# Fitting an antibody to a patchwork of charges

How does a binder grip a surface where acids and bases sit side by side? Burying a charge costs it its surrounding water, and a partner that attracts one residue may repel the next. That is the problem posed by this mostly looped site on a helix-turn-helix domain-containing protein from Cyanobacteriota.

The target sequence: MEPNEFCRRWVDMPPDERGYYKACVKALAQATGLSERTVEGWGKDFTKRPEYVLNILRKEDIINQIRQLVLPPDAIKE

The starting antibody Fv: VH: EVQLVESGGGLIQPGGSLRLSCAASGLTVSDYAMSWVRQAPGKGLEWVSVLYRRRPTQYAGSVKGRFTISRDNSKNTLYLQMNSLRAEDTAVYYCAREAVSEDNGVWGQGTTVTVSS VL: DIQMTQSPSSLSASVGDRVTITCRASQSVGYFLNWYQQKPGKAPKLLIYAADDLASGVPSRFSGSGSGTDFTLTISSLQPEDFATYYCQQTYDDSTSTFGPGTKVDIK

Here is the predicted structure of the unmutated complex.
Amino acid sequence: MEPNEFCRRWVDMPPDERGYYKACVKALAQATGLSERTVEGWGKDFTKRPEYVLNILRKEDIINQIRQLVLPPDAIKE
Amino acid sequence: EVQLVESGGGLIQPGGSLRLSCAASGLTVSDYAMSWVRQAPGKGLEWVSVLYRRRPTQYAGSVKGRFTISRDNSKNTLYLQMNSLRAEDTAVYYCAREAVSEDNGVWGQGTTVTVSS
Amino acid sequence: DIQMTQSPSSLSASVGDRVTITCRASQSVGYFLNWYQQKPGKAPKLLIYAADDLASGVPSRFSGSGSGTDFTLTISSLQPEDFATYYCQQTYDDSTSTFGPGTKVDIK
């Protein structure tokens, strides 16, 4: 899963607003366990990422989907 | 064709109030972050305020507490309410959708505000 | 606020010259820097967004580069219609946005 697709799914912000990139860097760093500085090294569209990141993000996407299915509705609203 | 048309500028005395309007066509103002940017005579561009879709409104420190950005979705119009006007608020005021990561920025042609005794 | 500076503040150049304008941010803005061209009495026109992406309809003689704190606008061969004032703007910070003070490009 490419970083941009992961962010479109899991960053709850319009992609064309200021602050979307900062939120993406934080979400990708959290998902991969890498530093924000490392993620910023992937370029503005994150296409310069190492190949191993794709599998990590695919697994994190699945984990996030599972979290949505098991969370109480009130917790999701918060 | 996307257009932004500002209006409501004029001559006002210090301490006065004025409301600027920005009528949009080809763009729905409630769908996007919308901004006001001003330019004093012979000076550079100064960002004034942004109205986000869902995040808190933001103001430049120089106008905070005096200016209020808002929108009317039924009229597809952005507003800037300017209170306690000062001479340094004299400028051309542009409404804009700012480009960030896409080629989707739009600027109006501006409306002139003159604050003078 | 992120402060933006531009260099030079003004320059004179001839048609055909290569022109380079720099913009510096007081802290990193990543890739989120725009360049605008403004002619007297007109609204600013977007040239470059996201540091190096050319806006639609902008001639290929314009290019942008840089990331973080240091950014450059280059005009590879100056044309008569390019005499204007050029502004950078950071679009990184979601609380405030800031413009550089401008660079005026005059005919020599």
């Amino acid at each position: 899963m490419e970083p941009n697709e992961f962010c479109r799914r899991w960053v709850d912000m319009p992609p064309d607003e200021r602050g979307y990139y900062k939120a993406c860097v934080k979400a990708l760093a959290q998902a991969t366990g890498l530093s924000e500085r490392t993620v910023e090294g992937w370029g503005k569209d994150f296409t310069k990422r190492p190949e191993y990141v794709l599998n990590i993000l695919r697994k994190e996407d699945i984990i996030n989907q599972i979290r949505q299915l098991v969370l109480p509705p009130d917790a999701i609203k918060e | 064709e996307v257009q932004l048309v500002e209006s409501g500028g004029g001559l006002i005395q210090p301490g006065g109030s004025l409301r600027l309007s920005c009528a949009a066509s080809g763009l729905t103002v409630s769908d996007y972050a919308m901004s006001w940017v001003r330019q004093a005579p012979g000076k550079g561009l100064e960002w004034v305020s942004v109205l986000y879709r869902r995040r808190p409104t933001q103001y430049a420190g120089s106008v905070k507490g005096r200016f209020t950005i808002s929108r009317d979705n039924s009229k597809n119009t952005l507003y800037l309410q300017m209170n306690s006007l000062r001479a340094e608020d004299t400028a051309v005021y542009y409404c804009a959708r700012e480009a960030v990561s896409e080629d989707n920025g739009v600027w109006g042609q501006g409306t002139t505000v003159t604050v003078s005794s | 606020d992120i402060q933006m500076t531009q260099s030079p503040s003004s320059l004179s150049a001839s048609v055909g010259d290569r022109v380079t304008i720099t913009c510096r941010a007081s802290q990193s803005v990543g890739y989120f820097l725009n360049w605008y061209q403004q002619k007297p009495g007109k609204a600013p026109k977007l040239l470059i967004y996201a540091a190096d992406d050319l806006a639609s309809g902008v001639p290929s003689r314009f290019s942008g580069s840089g990331s973080g704190t240091d950014f450059t606008l280059t005009i590879s061969s100056l044309q008569p219609e390019d005499f204007a004032t050029y502004y950078c703007q950071q679009t990184y910070d979601d609380s405030t946005s800031t413009f550089g003070p401008g660079t005026k490009v005059d005919i020599k």

All structures and outcomes here are computed predictions, untested by experiment. Binder residues are marked HC (heavy chain) or LC (light chain), and unmarked residues belong to the target. Numbering runs sequentially along each chain. Each variant is made from, and compared with, the working design, meaning the best so far.

## 1. HC Val100→Phe

HC Val100 only grazes the target's Asp16, Glu17 and Arg18. In silico, phenylalanine here should lower affinity sharply.

The ring rests against Pro15, Asp16 and Glu17, and HC Arg53 gains a salt bridge to Asp16, but HC Ser101 loses its hydrogen bond to the Pro15 backbone. The extra bulk may push the binder's loop out of position.

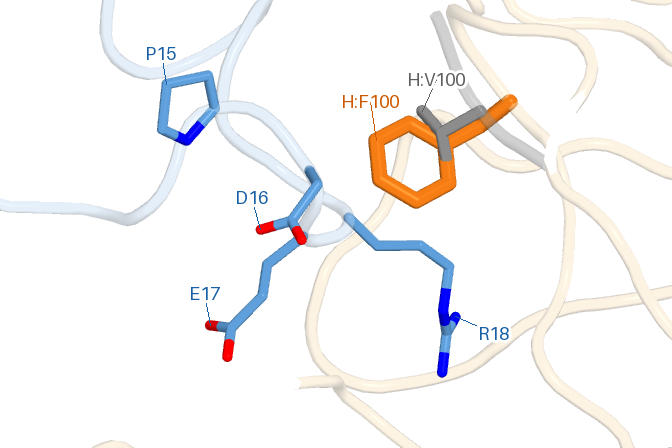
HC Val100→Phe, with the old side chain gray, the new one orange, and target Pro15, Asp16, Glu17 and Arg18 blue. In every panel, a dashed line is a polar contact in that particular model; a bond that most other predictions lack is treated as absent in the text.

## 2. LC Asp94→Tyr and LC Thr96→Arg

LC Asp94 lies against Arg18 and Gly19 and pairs with Lys22, while LC Thr96 hydrogen-bonds through its backbone to Arg18. For this variant, predicted affinity declines steeply.

No reliable binding arrangement emerges. Removing an acid and adding a base near two positive residues plausibly causes repulsion.

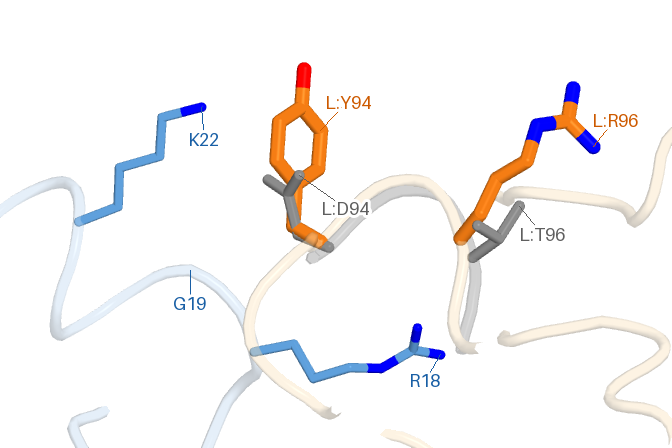
LC Asp94→Tyr and LC Thr96→Arg with target Arg18, Gly19 and Lys22.

## 3. HC Arg53→Trp and LC Asp94→Ala

HC Arg53 touches Pro14 and bonds through its backbone to Glu17, and LC Asp94 pairs with Lys22. The short version: binding is expected to be much worse.

The complex is too uncertain to read contacts from. Alanine cannot keep the salt bridge and tryptophan may be too large, so either could be responsible.

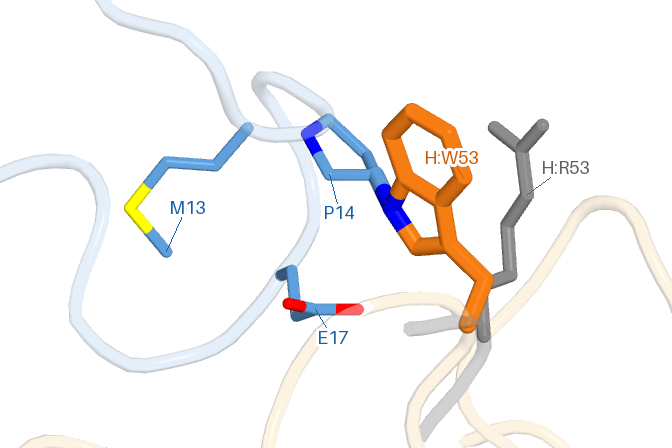
HC Arg53→Trp with target Met13, Pro14 and Glu17.

## 4. HC Val100→His and LC Asp94→Arg

These replacements alter the glancing contact with Asp16 through Arg18 and reverse a charge facing Lys22. With both in place, the prediction is a far poorer binder than the working design.

Again the placement is uncertain. Arginine may repel Arg18 and Lys22, and histidine may crowd its loop, as suspected for phenylalanine.

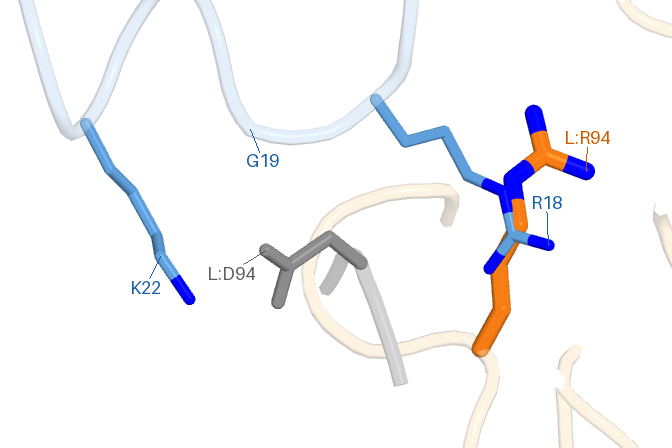
LC Asp94→Arg, laid onto the earlier design's pose, with target Arg18, Gly19 and Lys22.

## 5. HC Asn104→Arg

HC Asn104 scarcely reaches Asp16. With arginine here, the interface is predicted to become stronger, and this variant becomes the working design.

The longer, positive side chain lies against Asp16 and forms a salt bridge, while HC Arg97 loses its own bridge to that acid. The gain probably reflects a better-placed partner for Asp16.

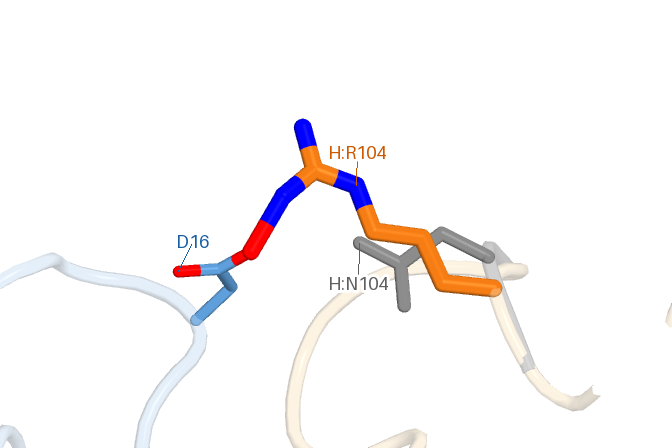
HC Asn104→Arg with target Asp16.

## 6. HC Glu102→Val and LC Asp94→Glu

HC Glu102 brushes Asp16. LC Asp94 touches Arg18 and Gly19, though it now lacks its bridge to Lys22. Note that this pair is expected to weaken the complex.

HC Val102 makes no lasting contact. LC Glu94 keeps the packing and reaches Lys22, but LC Asp93 loses its bridge to that lysine. The acids seem merely to trade roles, and the contacts do not clearly explain the decline.

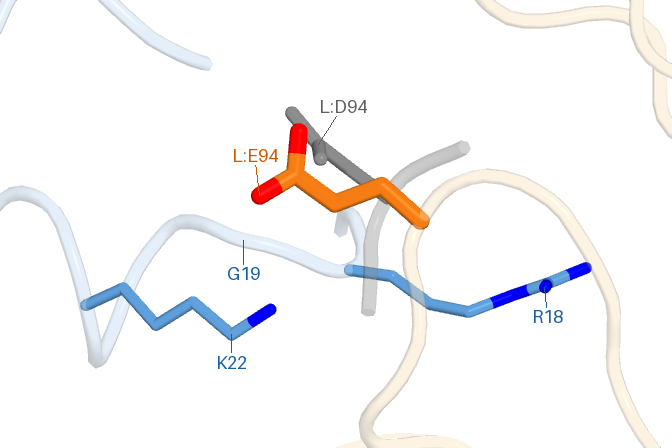
LC Asp94→Glu with target Arg18, Gly19 and Lys22.

## 7. LC Phe32→Tyr and LC Ser97→Gln

LC Phe32 sits against Tyr21, and LC Ser97 skims Arg18. In silico, these replacements should lower affinity substantially.

LC Tyr32 still meets Tyr21, but LC Gln97 has no stable partner. LC Tyr92 gains a backbone hydrogen bond with Gly19, while LC Thr91 and LC Asp94 lose their packing with Arg18, as HC Arg104 does with Asp16. Two larger side chains may shift how the antibody sits.

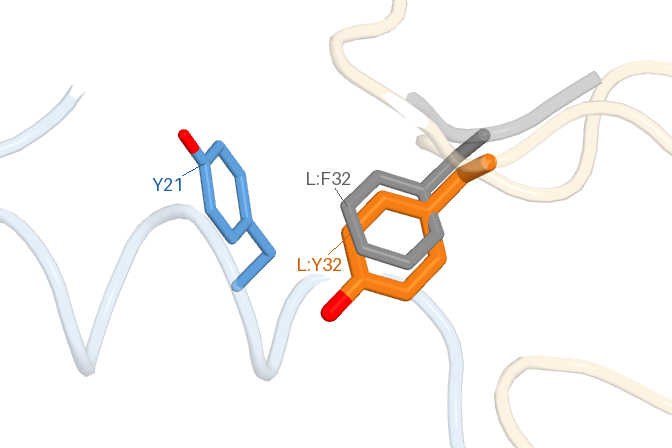
LC Phe32→Tyr with target Tyr21.

## 8. LC Tyr31→Arg and LC Asp52→Ser

LC Tyr31 covers Gly43 and Lys44, and LC Asp52 forms a salt bridge with that lysine. For this variant, computed affinity declines sharply.

LC Arg31 puts a positive charge against Lys44 just as LC Ser52 lets go of it. Hydrogen bonds from LC Ala50 to Lys44 and HC Ser101 to Pro15 also disappear. Together, the replacements probably spoil the acidic surroundings that suit a lysine.

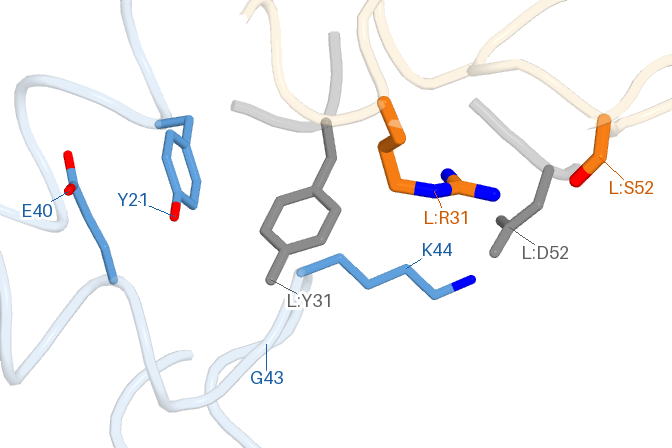
LC Tyr31→Arg and LC Asp52→Ser with target Tyr21, Glu40, Gly43 and Lys44.

## 9. HC Arg53→Thr and LC Ser28→Arg

HC Arg53 contacts Pro14 and Glu17, whereas LC Ser28 has no consistent partner. The short version: better predicted binding, and both replacements join the working design.

HC Thr53 gives up Pro14 but keeps the backbone bond to Glu17 and adds a side-chain hydrogen bond to it. LC Arg28 forms a salt bridge with Glu40 and lies along Arg37 despite their like charges. LC Ser97 also settles against Arg18. Either new polar contact, or both, could account for the gain.

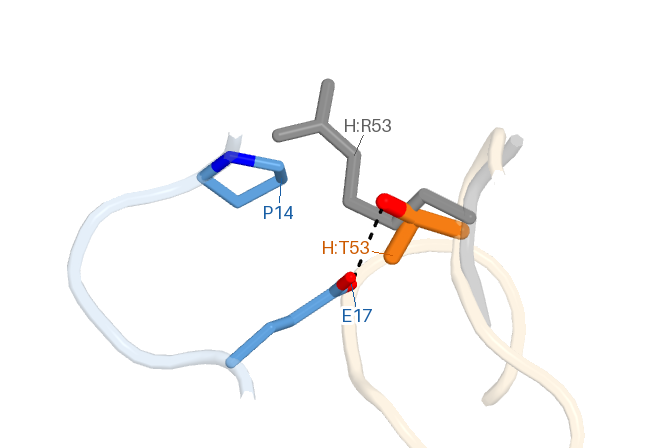
HC Arg53→Thr with target Pro14 and Glu17.

## 10. LC Ala50→Phe

LC Ala50 touches Lys44 and hydrogen-bonds to it through the backbone. Phenylalanine here is expected to make a poorer binder than the working design.

Both contacts survive, and HC Tyr52 and HC Thr53 gain some packing. However, the HC Ser101 bond to Pro15, the LC Asp93 bridge to Lys22 and the LC Ser97 contact with Arg18 are lost. In these surroundings, fitting the ring may disturb the wider interface.

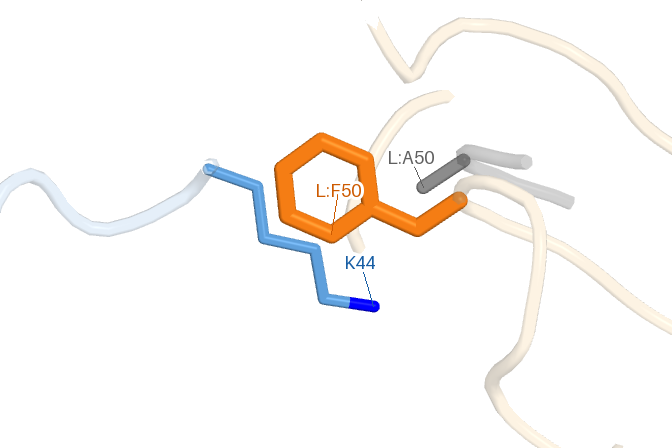
LC Ala50→Phe with target Lys44.

## 11. LC Phe32→Val and LC Ala50→Phe

LC Phe32 leans on Tyr21, and LC Ala50 on Lys44. Under these replacements, the modelled interface becomes stronger, and both are carried forward.

The local contacts persist, while Arg18 gains packing from HC Trp47 and HC Val50 and a hydrogen bond from HC Tyr52. Since LC Phe50 alone is unfavorable, the valine makes the difference, perhaps by freeing room for the ring. Valine is not tried alone, so whether the ring adds anything remains open.

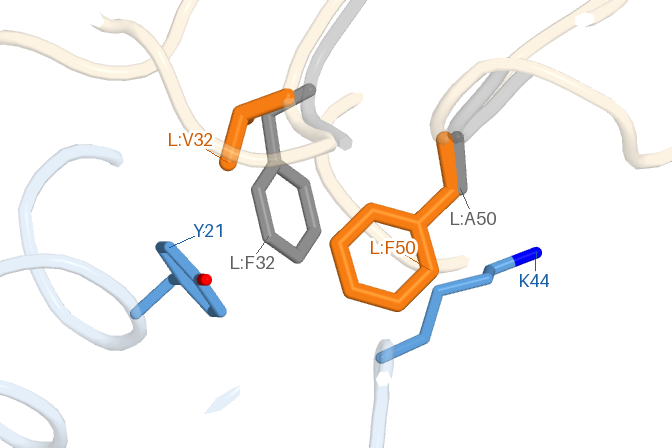
LC Phe32→Val and LC Ala50→Phe with target Tyr21 and Lys44.

## 12. HC Glu98→Tyr and LC Asp52→Ser

Both acids form salt bridges, HC Glu98 with Arg18 and LC Asp52 with Lys44. Replacing them is expected to weaken the complex greatly.

HC Tyr98 rests against Arg18 and LC Ser52 hydrogen-bonds to Lys44, but neutral contacts are probably poor substitutes for opposite charges. HC Arg104 also loses its bridge to Asp16.

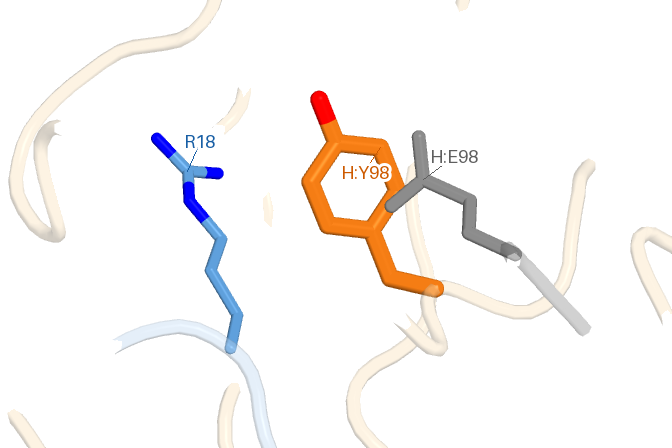
HC Glu98→Tyr with target Arg18.

## 13. LC Thr91→Leu

LC Thr91 lies against Arg18. In silico, leucine should leave affinity about the same, and it is not kept.

Leucine preserves the packing, although Arg18 loses hydrogen bonds with HC Tyr52 and the LC Thr96 backbone. The contacts do not explain why those losses cost so little.

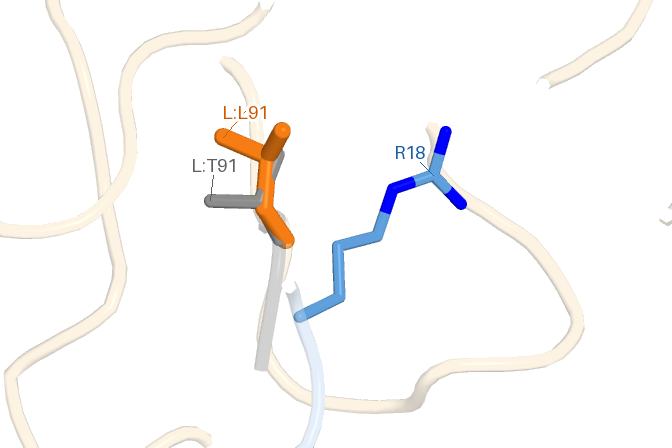
LC Thr91→Leu with target Arg18.

## 14. LC Tyr31→Asp and LC Phe50→Gln

LC Tyr31 now spans Tyr21, Gly43 and Lys44, and LC Phe50 also meets Lys44. For this variant, predicted affinity declines.

LC Gln50 keeps its position's contacts. LC Asp31 touches Lys44 and bonds to its backbone, but abandons Tyr21 and Gly43. HC Arg97 regains its bridge to Asp16, while HC Val50 and HC Tyr52 release Arg18. The lost packing may outweigh the new polar contacts.

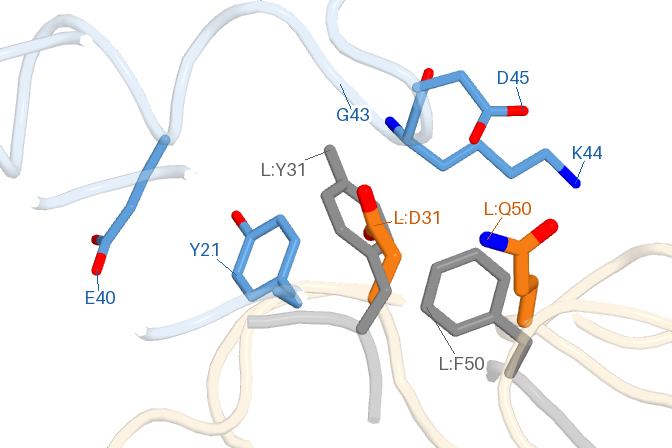
LC Tyr31→Asp and LC Phe50→Gln with target Tyr21, Glu40, Gly43, Lys44 and Asp45.

## 15. HC Tyr32→Asn

HC Tyr32 makes only marginal contact with Asp16. The short version: little change in predicted binding, so the tyrosine stays.

Asparagine finds no regular partner on the target, and this peripheral position probably contributes little with either residue.

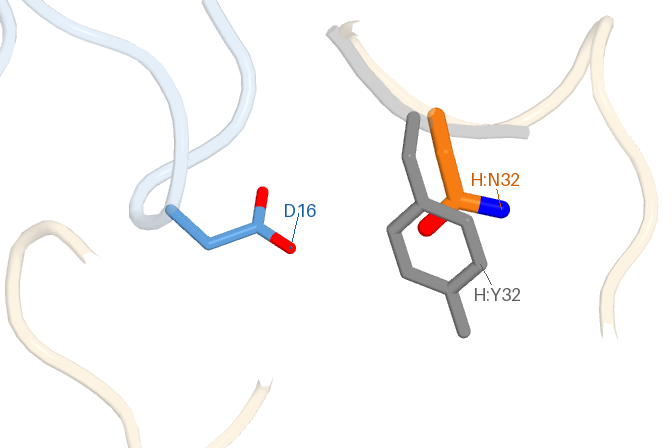
HC Tyr32→Asn with target Asp16.

## What this target wants

The best design is variant 11, predicted to bind far better than the start, with a confidently modelled interface. It carries HC Arg53→Thr, HC Asn104→Arg, LC Ser28→Arg, LC Phe32→Val and LC Ala50→Phe.

Its sequence: VH: EVQLVESGGGLIQPGGSLRLSCAASGLTVSDYAMSWVRQAPGKGLEWVSVLYTRRPTQYAGSVKGRFTISRDNSKNTLYLQMNSLRAEDTAVYYCAREAVSEDRGVWGQGTTVTVSS VL: DIQMTQSPSSLSASVGDRVTITCRASQRVGYVLNWYQQKPGKAPKLLIYFADDLASGVPSRFSGSGSGTDFTLTISSLQPEDFATYYCQQTYDDSTSTFGPGTKVDIK

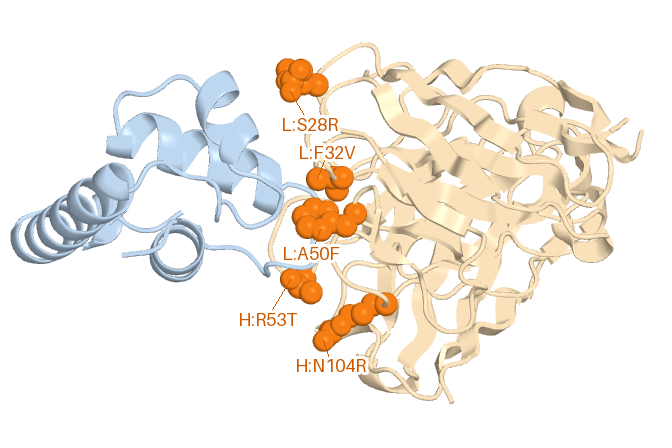
The final complex, with the target pale blue, the binder pale orange, and side chains that differ from the start as orange spheres.

The predictions favor matching charges locally. The target's acids take arginines: HC Arg54 for Asp12, HC Arg55 for Glu17, and HC Arg104 for Asp16, the only gain from a lone replacement. A small hydrogen-bonding residue at HC 53, facing Glu17, is favored together with LC Arg28, facing Glu40.

The target's bases take acids: HC Glu98 for Arg18, LC Asp93 for Lys22, and LC Asp52 and LC Asp53 for Lys44. Arg18 is the hub, enclosed by both chains. Around Tyr21, the favored design keeps aromatic rings at LC 31 and LC 92, with a compact side chain at LC 32 when LC 50 is bulky.

The predictions argue against a ring at HC 100 and against phenylalanine at both LC 32 and LC 50. They also discourage removing acids or adding positive charge near Arg18, Lys22 and Lys44, though that evidence comes from paired replacements.